The target is a bacterial DUF3969 family protein: MKISINADDLDQFKFFLNTLLLGGVTALLQKKANIDDIEYLMFGPKSIELLKLIPVEPVYSDLIHQGTEIEDIASLLPGELNNYLESLQEAILHNYQSISLSKQDPVKITLFFDKTEYLVK

The starting binder is a nanobody (VHH): QVQLQESGGGLVQAGGSLRLSCAVSGITDIPNNMYWYRQAPGKQRELVAIIFYNGITLYADSAKGRFTISRDNTKNTVYLQMDNLKPEDTAVYYCNAKDLEGRYWGQGTQVTVSS

Predicted starting complex, target first:
Amino acid sequence: MKISINADDLDQFKFFLNTLLLGGVTALLQKKANIDDIEYLMFGPKSIELLKLIPVEPVYSDLIHQGTEIEDIASLLPGELNNYLESLQEAILHNYQSISLSKQDPVKITLFFDKTEYLVK
Amino acid sequence: QVQLQESGGGLVQAGGSLRLSCAVSGITDIPNNMYWYRQAPGKQRELVAIIFYNGITLYADSAKGRFTISRDNTKNTVYLQMDNLKPEDTAVYYCNAKDLEGRYWGQGTQVTVSS
């Protein structure tokens, strides 16, 4: 099973990405998801490489880079983990101020069973 | 091949200061995160400080307020400024780097703090 996200413009893409990041970080803060599962889903090296191909602000790739460190902080400096996650969440929440959505062009999610697809244009 | 080389260790009296350096070679970009660890005789290696790509720093409780980690990406070098040194700071200090591909360790530099 494969997921394809179709966004008509950069603001739709940023809204989807920022909301996905917020969900992941919030789930960790509320202790409702495992660090390994969230890191596997959204804080991997492939996510960073894909973002380099998309002309969005550096803050989005920086957030994913910071997310890759969550497991290390949890294991090595556990007393800093909540503060680190809160700082990520605050940065993600701030990003909504720079995203402008058209009410007529929603983000679409499409599930594919037999293809590998990625966003073009 | 990625190589890390620590320097700046030595013998210092309690209350003194040292600045450790970690030179990174064999790559075009400094790794995302740089770490300082230390290992005292008979003890496990412990984390001292982290500096992230974006400049955020984190410290172990034993280092807070006395040690400062910094990086100079133009020189591919990471520093650990150690102030108000205590005999319990005596250890081999190791530079460690992590990027998206793996982890890399240096050979270590000895720090000895006499009372």

The site is largely helical. It combines acidic target residues (Asp62, Glu69, Asp72, Glu80), polar ones (including His65, Gln66 and Tyr84) and nonpolar ones (including Ile48, Ile73, Leu76 and the loop residue Leu77). Numbering runs sequentially along each chain and follows no antibody scheme. All structures and binding outcomes here are predictions, with no experimental measurements behind them.

The first round puts phenylalanine in place of Ile50 and tryptophan in place of Tyr59, both in CDR2. The starting nanobody has no reliable pose, so neither residue has assignable contacts. Predicted binding is weaker. The variant cannot be placed reliably either, leaving the loss unexplained, and the starting design remains the current lead.

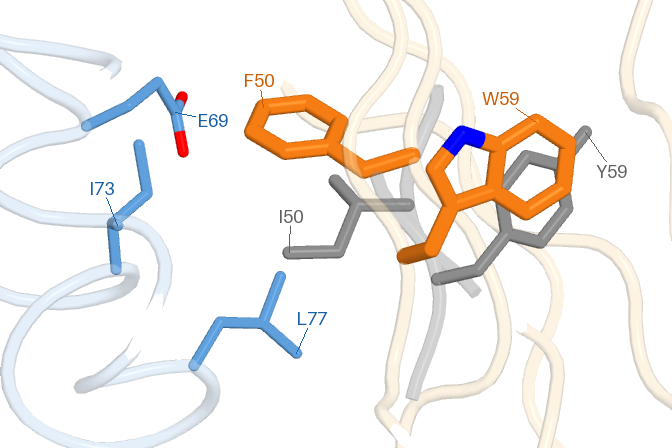
Phenylalanine in place of Ile50 and tryptophan in place of Tyr59, with old side chains gray, new ones orange, and target Glu69, Ile73 and Leu77 blue. Each close-up shows one of several predicted models, with close polar atoms joined by dashes; only those that persist from model to model count as bonds in the text.

Round 2 puts arginine in place of Pro31 and serine in place of Asn33 in CDR1, and threonine in place of Ile56 in CDR2, again without known prior contacts. Predicted binding is stronger, and all three are kept. A defined pose appears: Arg31 forms a salt bridge with target Asp62 and hydrogen bonds with target Ser61 and His65, while Ser33 hydrogen-bonds to target Glu69. Thr56 makes no consistent contact. The new donors plausibly suit this acidic surface, although no substitution is isolated.

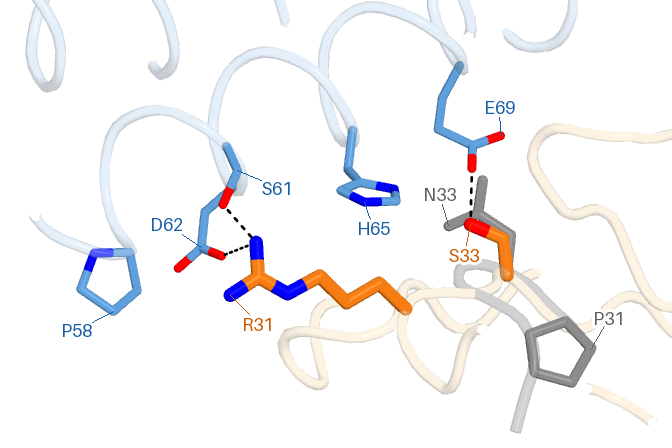
Arginine in place of Pro31 and serine in place of Asn33 near target Asp62, His65 and Glu69, with the old binder laid onto the new pose.

Round 3 tests histidine in place of Tyr35, serine in place of Leu58 and alanine in place of Leu100. Tyr35 (CDR1) hydrogen-bonds to target Glu69 and Asp72, Leu58 (CDR2) rests against target Ile73, Leu77 and Glu80, and Leu100 (CDR3) meets target Pro45, Ile48 and His65. The variant has weaker predicted binding and is dropped. Its pose becomes uncertain, perhaps because all three loops lose contact area.

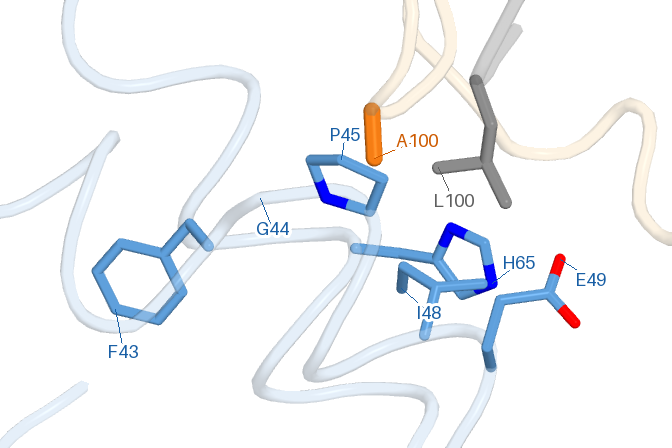
Alanine in place of Leu100, near target Pro45, Ile48 and His65.

In round 4, CDR2 receives glutamine in place of Phe52 and proline in place of Tyr53. Phe52 lies against target Glu69, Ile73 and Tyr84, while Tyr53 hydrogen-bonds to target Asp62 and touches His65. Predicted binding strengthens, making this the current lead. Gln52 hydrogen-bonds to target Gln66, Glu69 and Tyr84, and Pro53 sits against target His65. Binder Ser33 gains a hydrogen bond to that histidine, although binder Arg31 and Lys98 lose some contacts. An amide may satisfy this polar cluster as a phenyl ring cannot, but proline could also contribute.

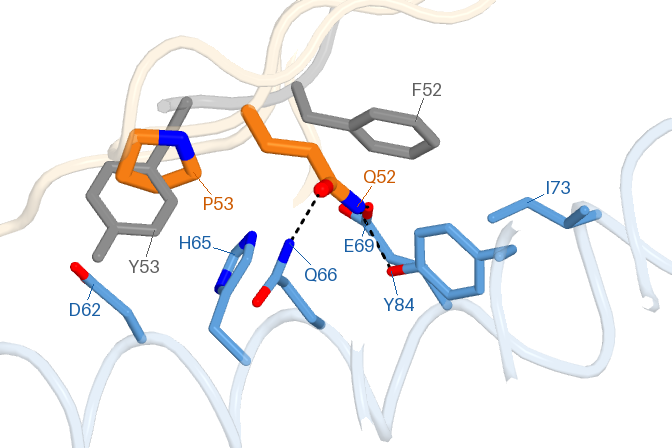
Glutamine in place of Phe52 and proline in place of Tyr53, near target His65, Gln66, Glu69 and Tyr84.

Round 5 brings phenylalanine in place of Asn32, which grazes target His65 from CDR1, and glycine in place of Glu101, a CDR3 residue without a regular partner. Predicted binding is stronger, and both carry forward. The contacts are essentially unchanged and do not explain the gain.

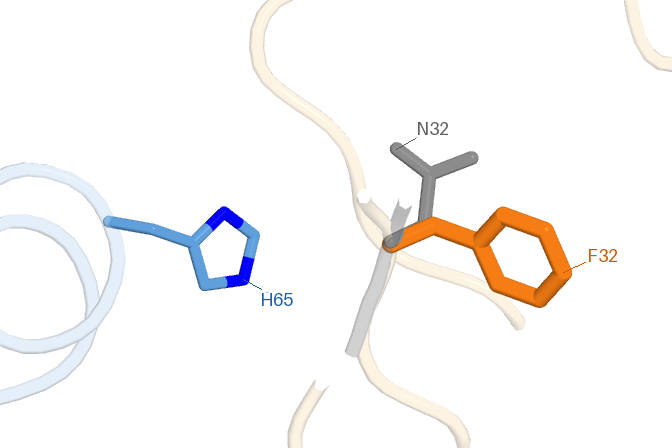
Phenylalanine in place of Asn32, beside target His65.

Round 6 combines arginine in place of Tyr35, asparagine in place of Pro53 and isoleucine in place of Tyr59. Tyr35 contacts target Glu69 and Asp72, Pro53 meets target His65, and Tyr59 brushes target Leu77 and Glu80. Predicted binding is much weaker, so the current lead stands. No dependable pose remains, possibly reflecting the loss of the Tyr35 ring or of proline's rigidity.

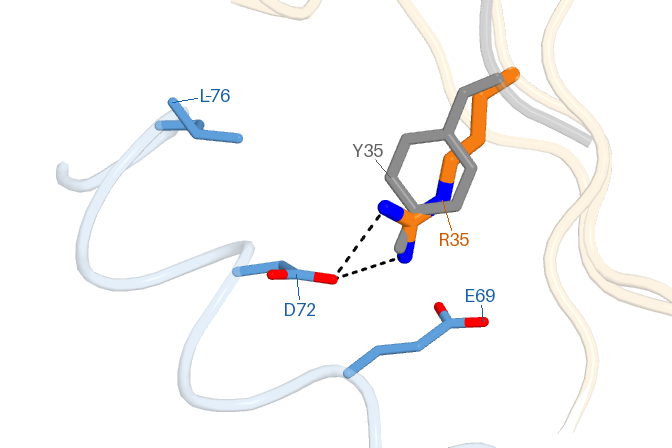
Arginine in place of Tyr35, near target Glu69, Asp72 and Leu76.

Round 7 has leucine in place of Arg31 and asparagine in place of Leu100. Arg31 pairs with target Asp62 and hydrogen-bonds to the target Ser61 backbone, and Leu100 touches target Ile48. Predicted binding is about the same, and neither is kept. Leu31 only skims the surface, while Asn100 lies against target Pro45 and Ile48. A new salt bridge between binder Asp29 and target Lys52 may offset the one lost.

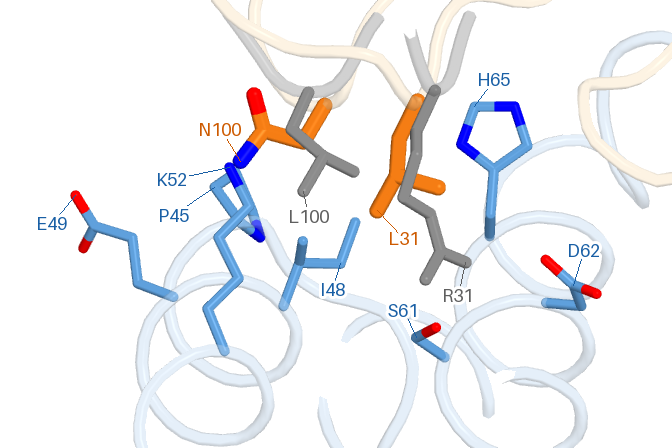
Asparagine in place of Leu100 and leucine in place of Arg31, near target Ile48, Lys52 and Asp62.

Round 8 introduces phenylalanine in place of Leu58 and glycine in place of Lys98. Leu58 nestles against target Ile73, Leu77 and Tyr84. Lys98, in CDR3, forms a salt bridge with target Asp72, lies along Glu69 and hydrogen-bonds to the target Thr68 backbone. Much weaker predicted binding rules the pair out. The pose is unresolved, and either the lost charge or the bulkier ring could be responsible.

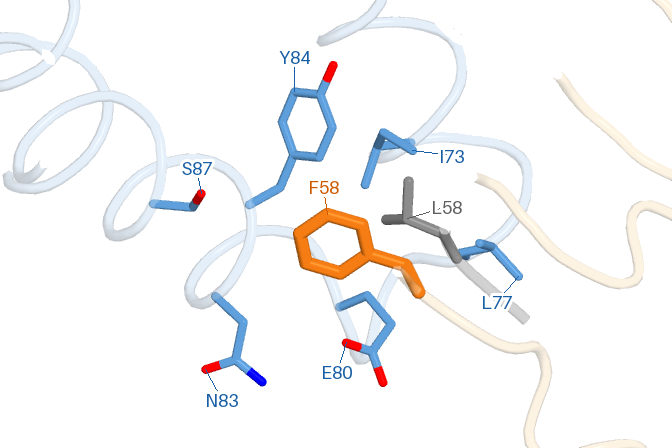
Phenylalanine in place of Leu58, near target Ile73, Leu77 and Tyr84.

Round 9 puts lysine in place of Arg31, the partner of target Ser61 and Asp62, and threonine in place of Gln52, which bonds to target Gln66, Glu69 and Tyr84. Predicted binding weakens sharply, and both are discarded. Lys31 merely grazes target His65, and Thr52 retains only contact with target Tyr84. Since round 7 tolerates losing Arg31, the missing glutamine hydrogen bonds are the likelier cause.

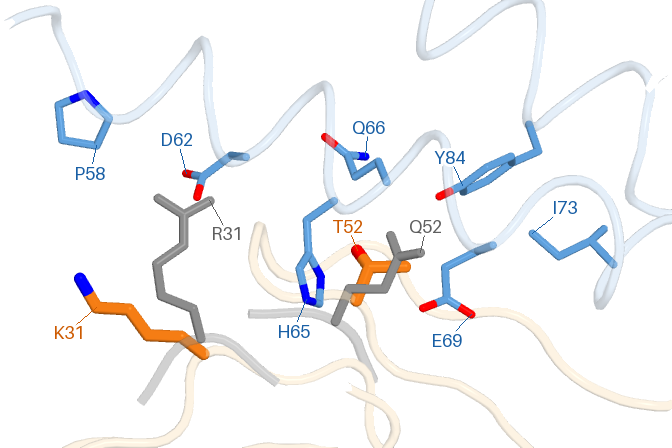
Threonine in place of Gln52 and lysine in place of Arg31, near target Asp62, Gln66, Glu69 and Tyr84.

Round 10 tests asparagine in place of Gln52, asparagine in place of Asp99 and arginine in place of Leu100. Gln52 holds its polar network, Asp99 in CDR3 has no stable partner, and Leu100 touches target Ile48. Predicted binding is far weaker than for the current lead, which stays. Without a credible pose the cause is uncertain, though the shorter amide at position 52 may lack reach.

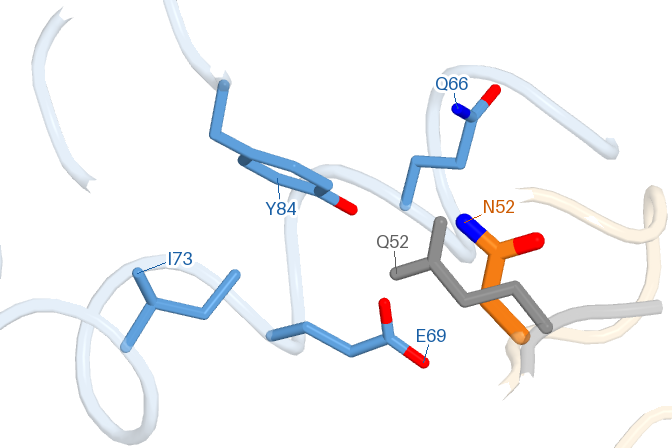
Asparagine in place of Gln52, near target Gln66, Glu69 and Tyr84.

Round 11 carries leucine in place of Arg31, isoleucine in place of Gln52 and aspartate in place of Leu100. On the target, the old residues respectively engage Ser61 and Asp62, the cluster around Gln66, and Ile48. The set is rejected with much weaker predicted binding. Leu31 brushes target His65 and Asp100 still meets target Ile48. Ile52 touches target Tyr84, but its side chain cannot hydrogen-bond, which probably contributes to the loss.

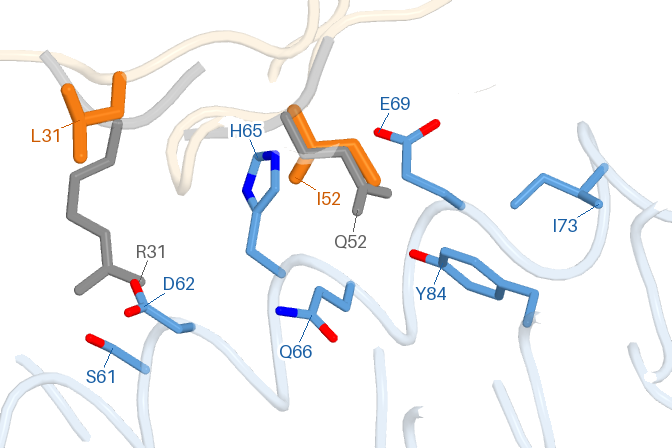
Isoleucine in place of Gln52 and leucine in place of Arg31, near target Asp62, His65 and Tyr84.

In round 12, the substitutions are asparagine in place of Gln52, bonded to target Gln66, Glu69 and Tyr84, and serine in place of Pro53, which leans on target His65. Predicted binding is again far weaker, and neither is retained. Both new residues make only glancing contact with those partners. Asparagine is one methylene shorter than glutamine, suggesting that length matters, although a more flexible loop may share the blame.

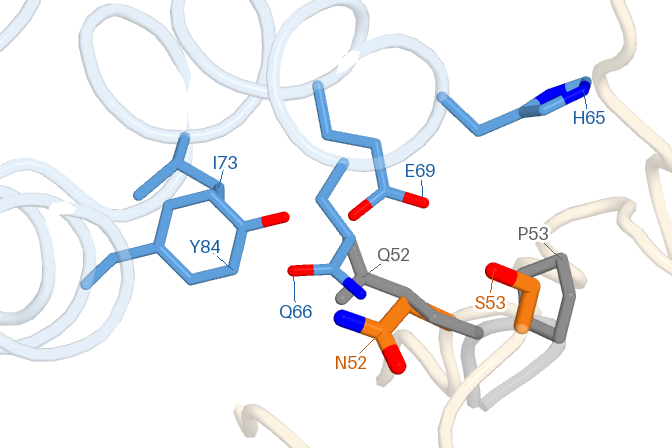
Asparagine in place of Gln52 and serine in place of Pro53, near target His65, Gln66, Glu69 and Tyr84.

Round 13 joins leucine in place of Arg31 and isoleucine in place of Gln52 with histidine in place of Arg103. The first two have the partners described above, and Arg103 in CDR3 forms a salt bridge with target Asp72. Predicted binding is much weaker, leaving the current lead unchanged. Leu31 and His103 scarcely reach the target. Ile52 contacts target Gln66, Glu69 and Tyr84, so packing there seems a poor replacement for hydrogen bonding, though the lost salt bridges may also count.

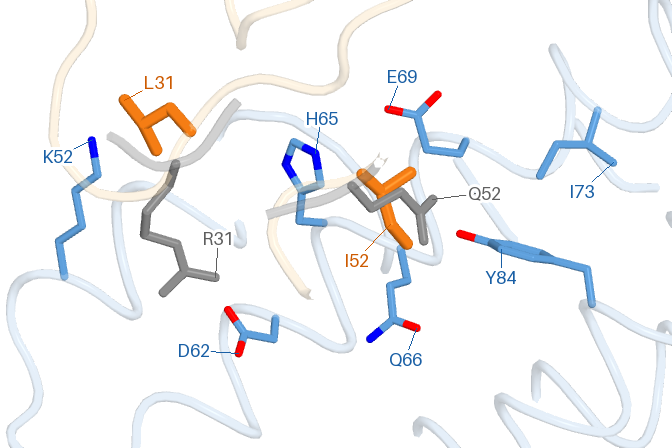
Isoleucine in place of Gln52 and leucine in place of Arg31, near target His65, Gln66, Glu69 and Tyr84.

Round 14 uses threonine in place of Ser33, which hydrogen-bonds to target His65 and Glu69, and arginine in place of Gln52, the partner of target Gln66, Glu69 and Tyr84. Predicted binding weakens greatly, and the variant is set aside. Thr33 preserves the serine's bonds. Arg52 forms a salt bridge with target Glu69 but loses the hydrogen bonds to Gln66 and Tyr84, so complementary charge alone appears insufficient.

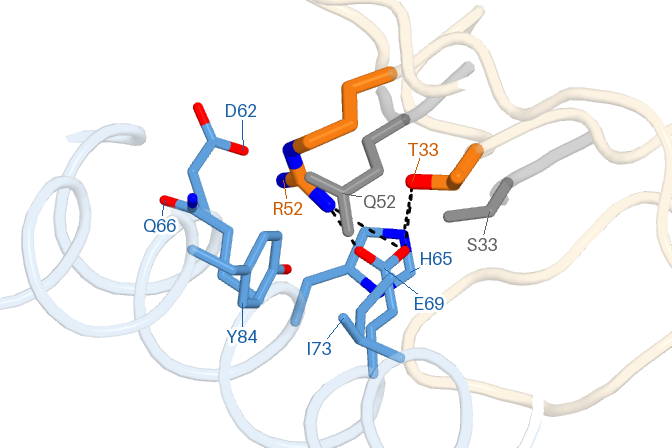
Arginine in place of Gln52 and threonine in place of Ser33, near target His65, Gln66, Glu69 and Tyr84.

Round 15 puts arginine in place of Ser33, bonded to target His65 and Glu69, and leucine in place of Arg103, paired with target Asp72. Predicted binding is far weaker, and both are dropped. The nanobody has no well-defined placement. Crowding at position 33 and the lost salt bridge are both plausible causes.

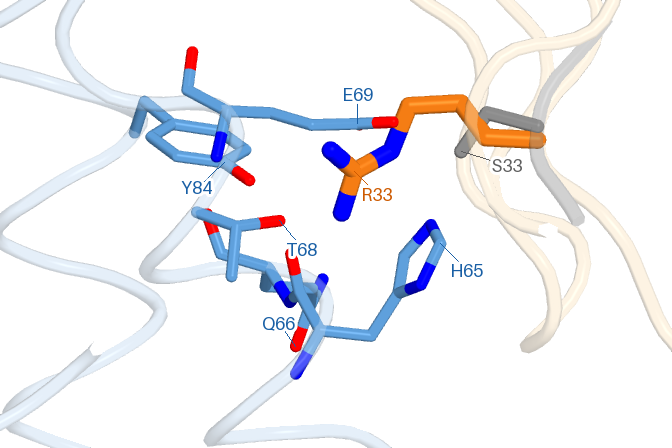
Arginine in place of Ser33 near target His65 and Glu69, with the variant laid onto the earlier design's pose.

Round 16 pairs arginine in place of Tyr35, which contacts target Glu69 and Asp72, with phenylalanine in place of Leu58, which contacts target Ile73, Leu77 and Tyr84. Weaker predicted binding leaves the current lead standing. Arg35 forms salt bridges with both acids, while Phe58 lies against target Glu80, Asn83 and Tyr84. Binder Ser33, Gln52 and Pro53 lose contacts with target His65 or Gln66, which may outweigh the new pairing.

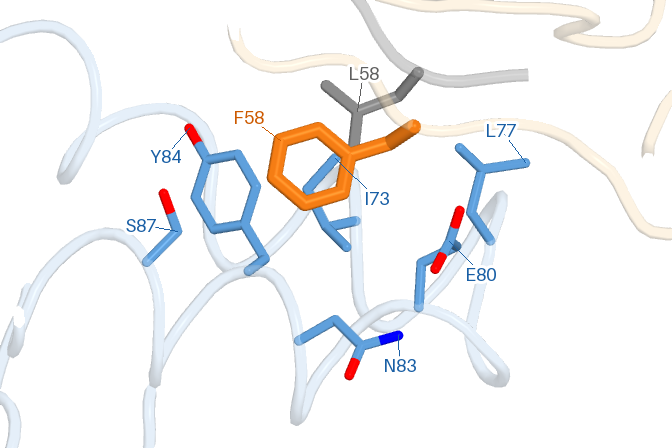
Phenylalanine in place of Leu58, near target Ile73, Glu80, Asn83 and Tyr84.

Round 17 introduces valine in place of Met34 in CDR1 and histidine in place of Asp99 in CDR3. Neither old residue consistently touches the target. Predicted binding is stronger, and the variant becomes the current lead. The new residues also lack steady contacts, but binder Tyr35 gains packing against target Asp72 and Leu76. The benefit may be indirect, through loop adjustment or less negative charge near an acidic site.

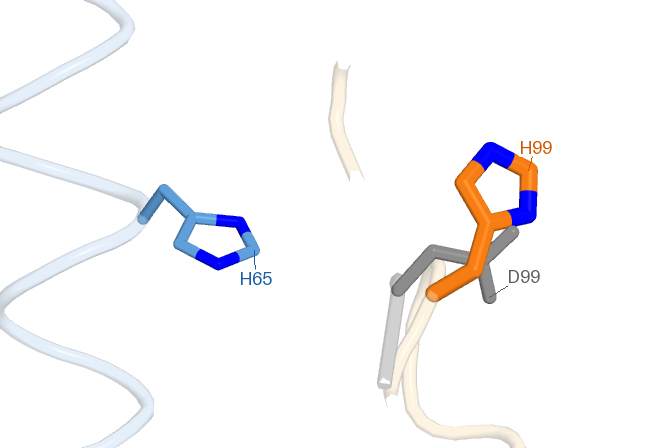
Histidine in place of Asp99, with target His65.

Round 18 tests valine in place of Leu100, which touches target Ile48, and arginine in place of Gly102, a CDR3 residue with no regular contact. Predicted binding is essentially unchanged, and neither is adopted. Val100 meets target Pro45 instead and Arg102 finds no lasting partner, apparently an even exchange.

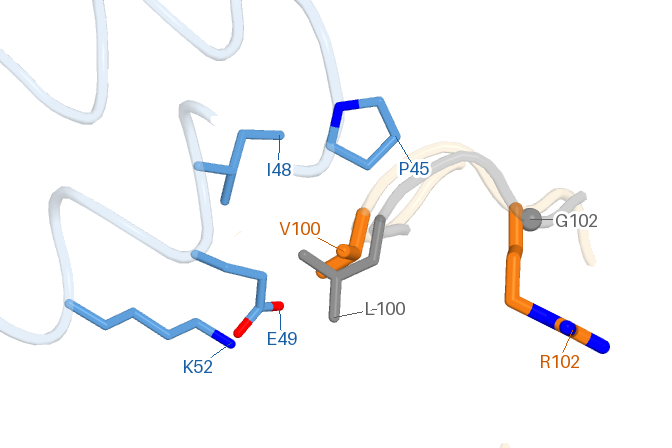
Valine in place of Leu100 and arginine in place of Gly102, near target Pro45 and Ile48.

Round 19 combines asparagine in place of Phe32, tyrosine in place of Ile50 and aspartate in place of Lys98. Phe32 grazes target His65, Ile50 brushes target Ile73 and Leu77, and Lys98 engages target Thr68, Glu69 and Asp72. Predicted binding is much weaker, and the set is discarded. No reliable pose emerges. Repulsion between Asp98 and the target's acids is a likely factor, though it is not isolated.

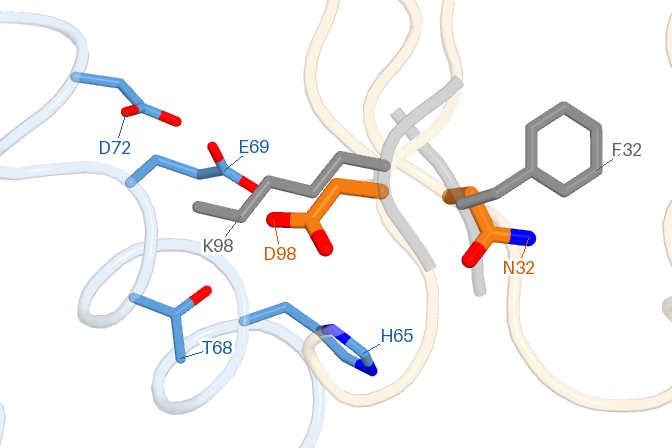
Aspartate in place of Lys98 and asparagine in place of Phe32, near target His65, Thr68, Glu69 and Asp72.

The best design is that of round 17, with a confidently modelled interface and far stronger predicted binding than the start: QVQLQESGGGLVQAGGSLRLSCAVSGITDIRFSVYWYRQAPGKQRELVAIIQPNGTTLYADSAKGRFTISRDNTKNTVYLQMDNLKPEDTAVYYCNAKHLGGRYWGQGTQVTVSS

It carries Arg31, Phe32, Ser33, Val34, Gln52, Pro53, Thr56, His99 and Gly101 as substitutions.

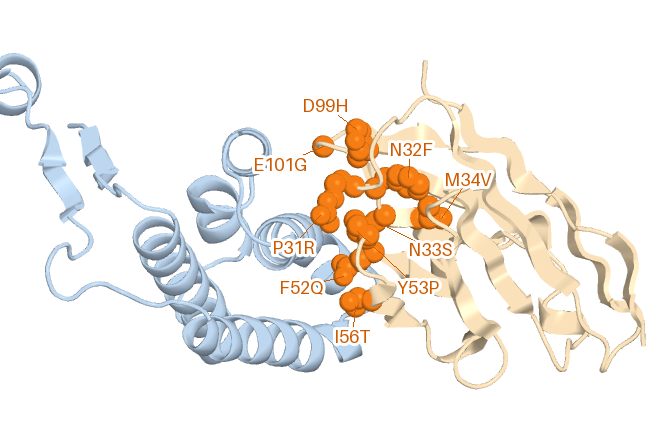
The whole final complex, with the target pale blue, the binder pale orange and side chains that differ from the start as orange spheres.

The predictions favor a binder that offers this acidic surface hydrogen-bonding groups of suitable length. The clearest preference is for glutamine at position 52, reaching target Gln66, Glu69 and Tyr84, with Pro53 beside it. A small hydroxyl residue at 33 suits target His65 and Glu69, and tyrosine at 35 spans target Glu69, Asp72 and Leu76. Positive side chains at 98 and 103 pair with target Asp72, and framework Lys64 pairs with target Glu80. Binder Leu58 and framework Leu47 cover the target's nonpolar patch of Ile73, Leu76 and Leu77. Positions 31 and 100 appear more tolerant.

The predictions disfavor shorter, nonpolar or charged replacements for Gln52, arginine at 33 or 35, phenylalanine or serine at 58, and loss of positive charge at 98 or 103, although each was tested only alongside other substitutions. Even on this acidic site, they favor preserving the fitted polar network over adding salt bridges at its expense.